Nanobody designs against a Streptomyces tetratricopeptide repeat protein

An arginine on one of the target's helices stood out at the binding site, in a patch of tryptophan, leucine, proline and valine flanked by acidic residues. The target was a tetratricopeptide repeat-containing protein from Streptomyces, possibly a single domain of it, and the binder was a 113-residue nanobody (VHH). All structures and binding effects here were computed estimates and would need experimental confirmation.

Target sequence: METAVQSCRTAGPGAPAGVRALLYGRLAWAYAAAGNVSETERALNTAEAVLGEAGGVPEPDWATWDGNGLQIMTARCWTELRRPLRAIPVLEDVLARYDDTHARDKSLYLSWLADSYLAAGEIEQAATTADRVLELSAGVASVRPRRRIAPVLQGLSAHRTVPAVAEALDRAGG

Starting nanobody: DVQLQASGGGSVQAGGSLRLSCVASQNISNLFAVGWYRQVPGSQRERVALIIRSRPNYAGSVEGRFTISRDNAKNSIYLQMNNLKPEDSAVYYCRAINDSDYWGQGTQVTVSS

The two are predicted to dock like this:
Amino acid sequence: METAVQSCRTAGPGAPAGVRALLYGRLAWAYAAAGNVSETERALNTAEAVLGEAGGVPEPDWATWDGNGLQIMTARCWTELRRPLRAIPVLEDVLARYDDTHARDKSLYLSWLADSYLAAGEIEQAATTADRVLELSAGVASVRPRRRIAPVLQGLSAHRTVPAVAEALDRAGG
Amino acid sequence: DVQLQASGGGSVQAGGSLRLSCVASQNISNLFAVGWYRQVPGSQRERVALIIRSRPNYAGSVEGRFTISRDNAKNSIYLQMNNLKPEDSAVYYCRAINDSDYWGQGTQVTVSS
């Protein structure tokens, strides 16, 4: 929390818009991790406003922050804050642009989507999405998607009578 | 609680245009997302276009043909549908998202070949 607030103050208005937006995105995440819905929303809105001042929507670039990075951080924050009705449409939009050649990122974002479906009570969609995470993450070096999906699988265990849940849990066990 | 009233559906020939309107019962400027979904009988509702905060997003099947917009002063959301195809025939529903999920009653769009 303190480090993210300090970074935003230090950068000042003279820094490039992409840098300032990134810092407000980090601030939003710090507030989300602390459970502060109001300040998360303010930080995300500030990041969006900063990107709007640049006058355009740059092509996605993982080296610099842009509108795609803002959508990803938005989804992450609302997933963390247990606001699935906000997270789901953002995640669905982001994932529509990802193919399987980006398996590490896709499997991570699918893990957030599965978590949000579970939080929304969409049990079949959560299970189907969790099963997809397990499939994609089998060939990925990162542990983040697997770590993110474990609590979802635990929550799904209460719904074993749903066929999609039983299938996802069998894949996880096997 | 937000009530949504959709209108502007109708029948057109392929290649034609329609403009859908959705009027909200209260200020839409603070809503997280607003937009349009459609449903063919026997299928799930599918996303057509959403404005998430200020950014419009489109399903691939309608990109370049449909344009979503909103007028906060009129509490209204619009979908301009150009170059309509028979595959676009469906009931179109407006949706508003904040901490709760709100749906309009739908308006029928029929595109004949």

Residues were numbered sequentially along each chain, without an antibody numbering scheme. Every mutation was made in the binder, on the current lead (the best design so far), and judged against that lead.

Design 1. F32W enlarged a CDR1 phenylalanine that rested against target T74, W78, R86 and V90. Predicted affinity for the target increased relative to the starting nanobody. The tryptophan kept T74, W78 and R86, gave up V90 and hydrogen-bonded to the R86 backbone, while binder N98 lost its hydrogen bond to R86. The indole probably helped by combining a broad aromatic face with a hydrogen-bond donor. This design became the current lead.

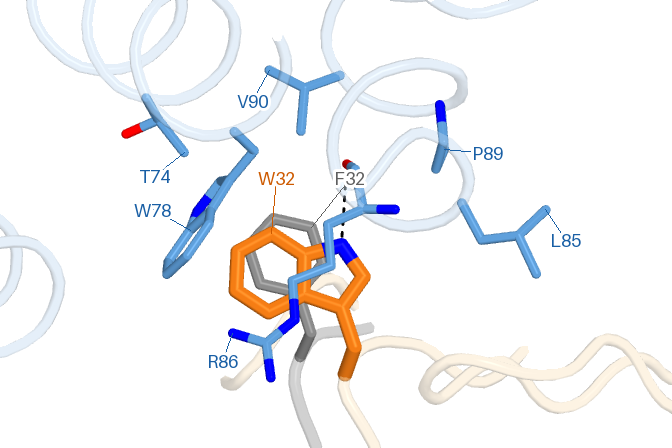
F32W beside target T74, W78, R86 and V90, with the old side chain in gray, the new one in orange and target residues in blue. Only one of the repeated predictions is pictured each time, with dashes for its possible hydrogen bonds; only those that persist from model to model count as bonds in the text.

Design 2. R55D reversed the charge of a CDR2 arginine that only grazed target E48, G67, L70 and Q71. Our model estimated that the mutation greatly diminished binding. The aspartate found no lasting contact, and the nanobody shifted on the target. A negative charge near target E48 may have been repelled, so even a lightly engaged position could matter.

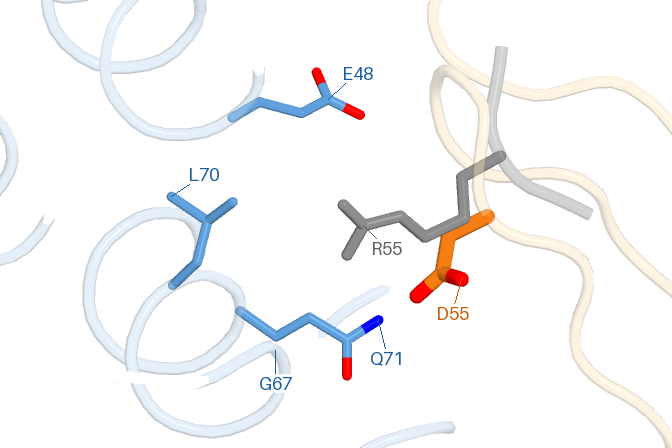
R55D with target E48, G67, L70 and Q71.

Design 3. R53M replaced a CDR2 arginine that hydrogen-bonded to target N45 and formed a salt bridge with target E48. Relative to the current lead, it seemed in the model to strongly disfavor complex formation. Methionine lay against E48 but made neither polar interaction, although binder N98 regained its hydrogen bond to target R86. A long, neutral side chain was apparently a poor substitute for the charged guanidinium group.

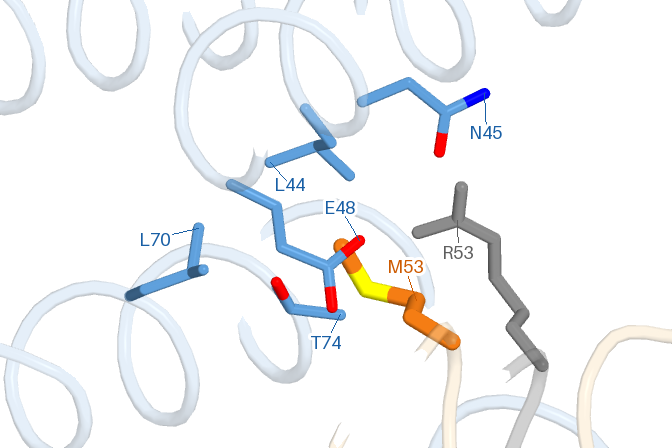
R53M with target N45, E48 and their neighbors.

Design 4. D99W put tryptophan in place of a CDR3 aspartate that formed salt bridges with target R83 and R86. In this variant, the predicted interaction was severely weakened. The nanobody could not be placed reliably, so its new contacts were unknown. Loss of the negative charge facing these arginines was a likely cause, and the added bulk may have contributed.

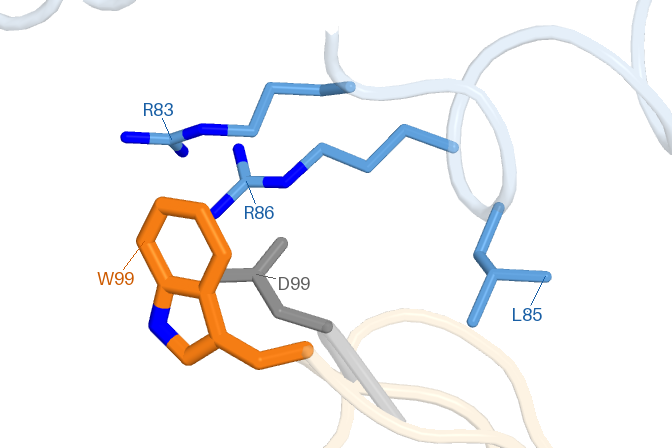
D99W laid onto the earlier design's pose, with target R83, L85 and R86.

Design 5. D101G removed the side chain of a CDR3 aspartate that just brushed target L85. The short version of the prediction: likely better binding. Glycine was also in only marginal contact with L85, and the salt bridge from binder R47 to target D93 disappeared, so the contacts did not explain the gain. Removing a charge beside a leucine, or freeing the loop backbone, might have helped. The current lead became F32W+D101G.

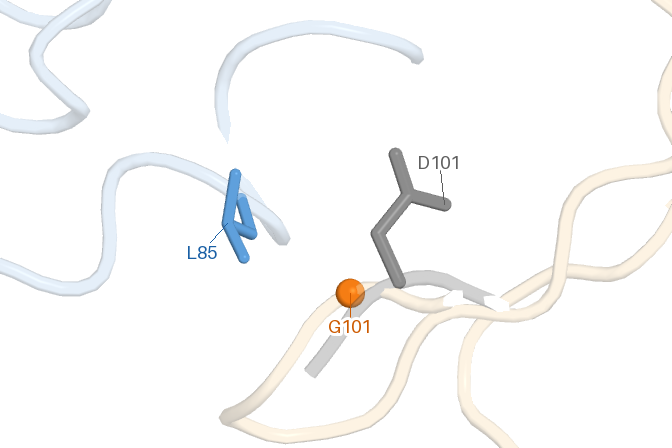
D101G next to target L85.

Design 6. R53M was tried on the new lead, where the arginine still engaged target N45 and E48. It was predicted to be a setback, though a smaller one than in design 3. Methionine again rested on E48 without the hydrogen bond or salt bridge, and binder R47 came against target D93. The agreement between backgrounds suggested that this polar part of the site favored arginine's charge and hydrogen-bond donors.

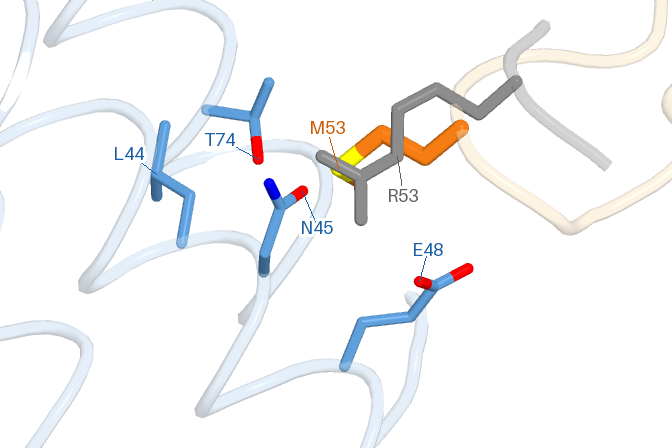
R53M with target L44, N45, E48 and T74.

Design 7. W32F reverted the tryptophan that lay against target T74, W78 and R86 and bonded to the R86 backbone. Computed affinity was roughly maintained. Phenylalanine contacted target W78, R86 and V90, and binder N98 recovered its hydrogen bond to R86, which may have offset the one lost. The advantage of tryptophan in design 1 was therefore not evident on this background. The current lead kept W32.

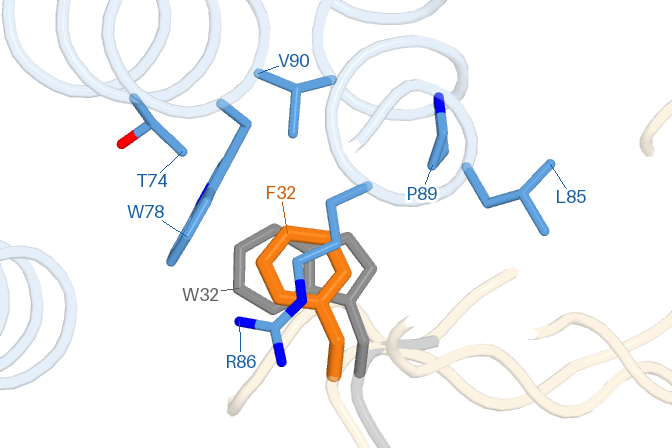
W32F among target T74, W78, R86 and V90.

Design 8. W32E placed an acid where the same tryptophan met target T74, W78 and R86. Our model estimated that this sharply diminished binding. Glutamate hydrogen-bonded to W78 and both leaned on R86 and formed a salt bridge with it, but the nanobody moved and binder I52 lost touch with target V90. The new polar contacts apparently could not make up for the aromatic packing.

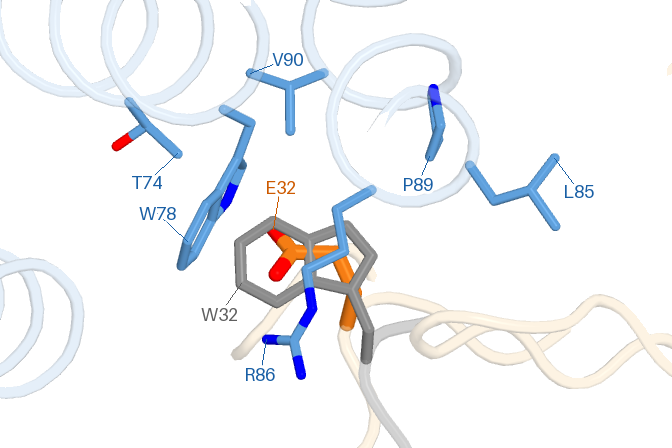
W32E among target T74, W78, R86 and V90.

Design 9. W32K put lysine in place of the ring that sat against target T74, W78 and R86. The prediction suggested that it heavily disfavored complex formation. No trustworthy binding arrangement emerged. Lysine lacked a flat face for packing and would have brought a positive charge close to R86. Together with design 8, this pointed to a preference for an aromatic ring over either charge.

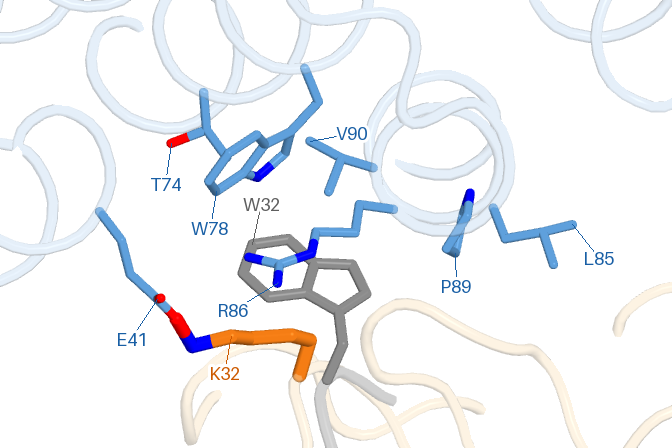
W32K with target E41, T74, W78, R86 and neighboring residues.

Design 10. I52P changed a CDR2 isoleucine nestled against target P89 and V90. The modelled interaction was much weaker in this variant. The position of the nanobody became uncertain, leaving no contacts to interpret. Proline may have covered the nonpolar patch less well, or distorted the backbone leading to binder R53, and this design could not separate those explanations.

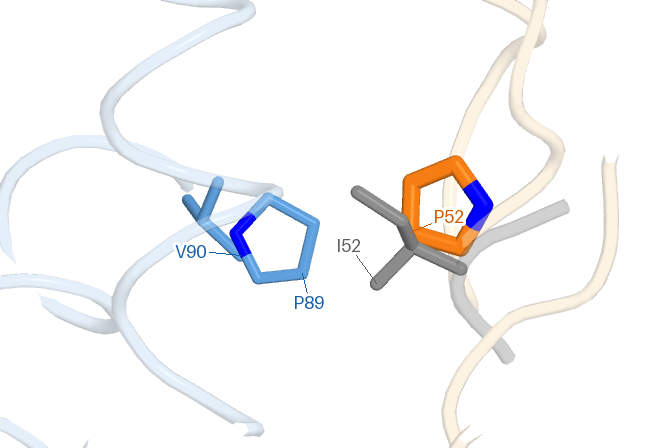
I52P with target P89 and V90.

Design 11. D99F substituted phenylalanine for the aspartate paired with target R83 and R86. In short, the prediction was for much worse binding. As with tryptophan here, the model could not settle on a complex. Aromatic rings can stack against arginines, but neither ring seemed able to stand in for the carboxylate.

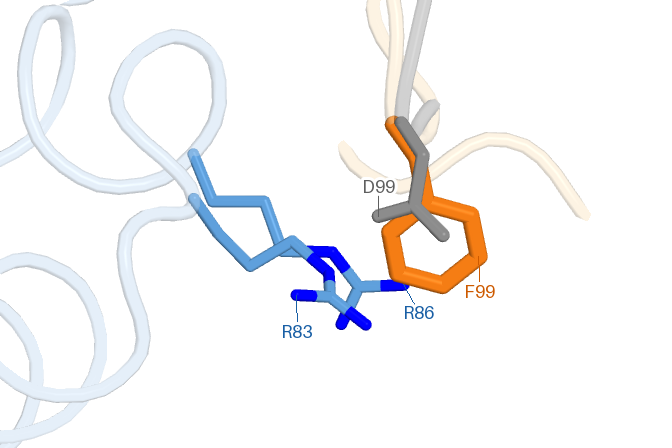
D99F laid onto the earlier design's pose, with target R83 and R86.

Design 12. N57V replaced a CDR2 asparagine that leaned against target D93. By the model's estimate, it was likely an improvement. Valine contacted the same residue and gained no new partner, so the contacts left the reason open. Its branched, nonpolar side chain may have been easier to bury or may have steadied the local backbone. The current lead became F32W+N57V+D101G.

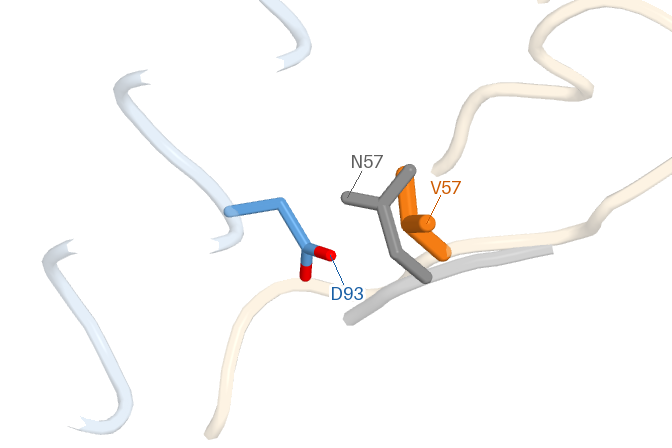
N57V against target D93.

Design 13. S100I enlarged a CDR3 serine that had only glancing contact with target L85. Predicted affinity stayed about level with that of the current lead. Isoleucine likewise only skimmed L85, and binder L50 lost its contact with target P89. The extra nonpolar surface probably remained too far from the target to be useful, and the mutation was not kept.

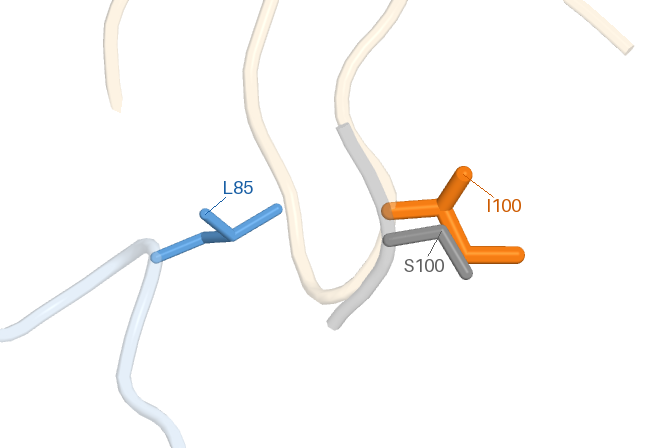
S100I near target L85.

Design 14. D99S shortened and neutralized the aspartate that lay against target R83 and formed salt bridges with R83 and R86. Our model estimated a steep drop in binding. Serine had no persistent partner, and the nanobody adopted a different pose. Because a small polar residue fared badly just as the large aromatics had, the missing charge was a better common explanation than crowding.

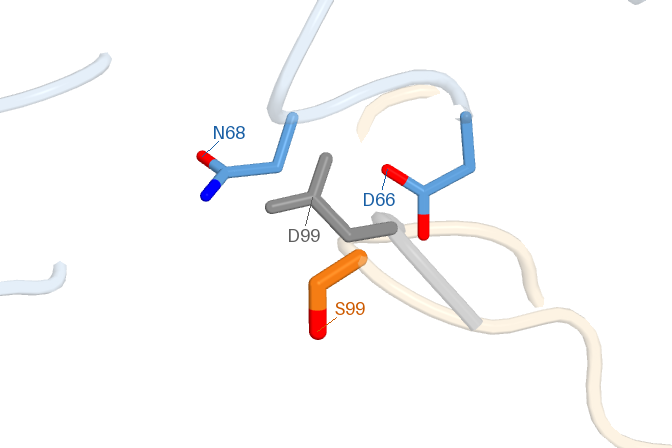
D99S with the old binder laid onto the new pose, showing target D66 and N68.

Design 15. L31F changed a CDR1 leucine that had no consistent contact with the target. It seemed to leave predicted complex formation essentially unaffected. Phenylalanine did not engage the target either, which probably explained the tolerance. Elsewhere, binder Y37 gained a hydrogen bond to target E92, binder R47 gained packing and a salt bridge with target D93, and binder R55 no longer sat near the like charge of target R97. These changes brought no clear net benefit, and the lead kept L31.

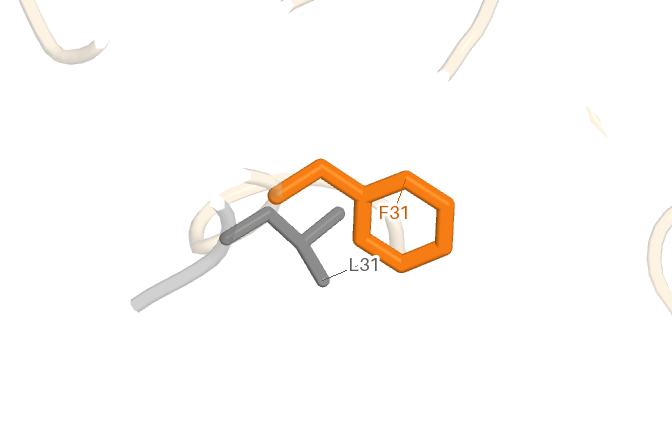
L31F, with no target residue close enough to be drawn.

Design 16. W32F was tried with N57V present, again removing the tryptophan that contacted target T74, W78 and R86, including the R86 backbone. The computed interaction was largely preserved. Phenylalanine once more settled against target W78, R86 and V90. Binder S54 gained a hydrogen bond to target E48, while binder Q44 lost contact with target Q125. Either aromatic residue appeared to serve, and the lead was unchanged.

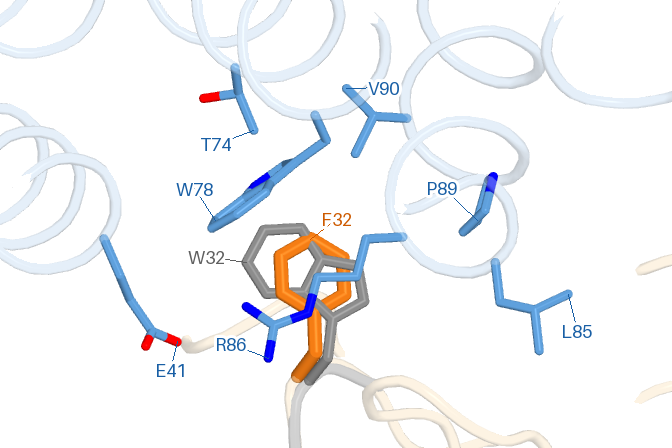
W32F with target E41, T74, W78, R86, V90 and neighboring residues.

The best design overall was design 12, F32W+N57V+D101G. It was predicted to bind far better than the starting nanobody, with a confidently modelled interface.

Final nanobody: DVQLQASGGGSVQAGGSLRLSCVASQNISNLWAVGWYRQVPGSQRERVALIIRSRPVYAGSVEGRFTISRDNAKNSIYLQMNNLKPEDSAVYYCRAINDSGYWGQGTQVTVSS

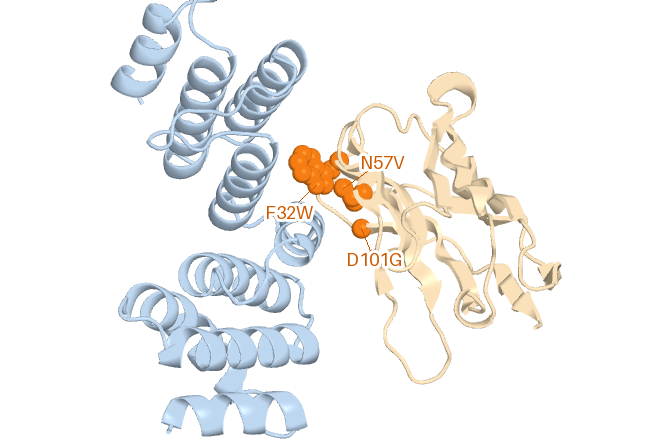
The whole final complex, with the target in pale blue, the binder in pale orange and side chains that differ from the start as orange spheres.

For this target, the predictions favored an aromatic residue at binder position 32 against target W78 and R86, with tryptophan and phenylalanine comparable on the later backgrounds. They also favored an acid at binder position 99, where aspartate paired with target R83 and R86. In CDR2, they favored I52 over target P89 and V90, R53 toward target N45 and E48, and R55, which in the final model hydrogen-bonded to target Q71 and formed a salt bridge with target D93. Binder V57 and G101 were preferred for less certain reasons, and larger nonpolar residues at binder positions 31 and 100 were tolerated without gain. The binder changes to avoid, according to the predictions, were a charge at 32, proline at 52, loss of the charge at 53 or 99, and an acid at 55.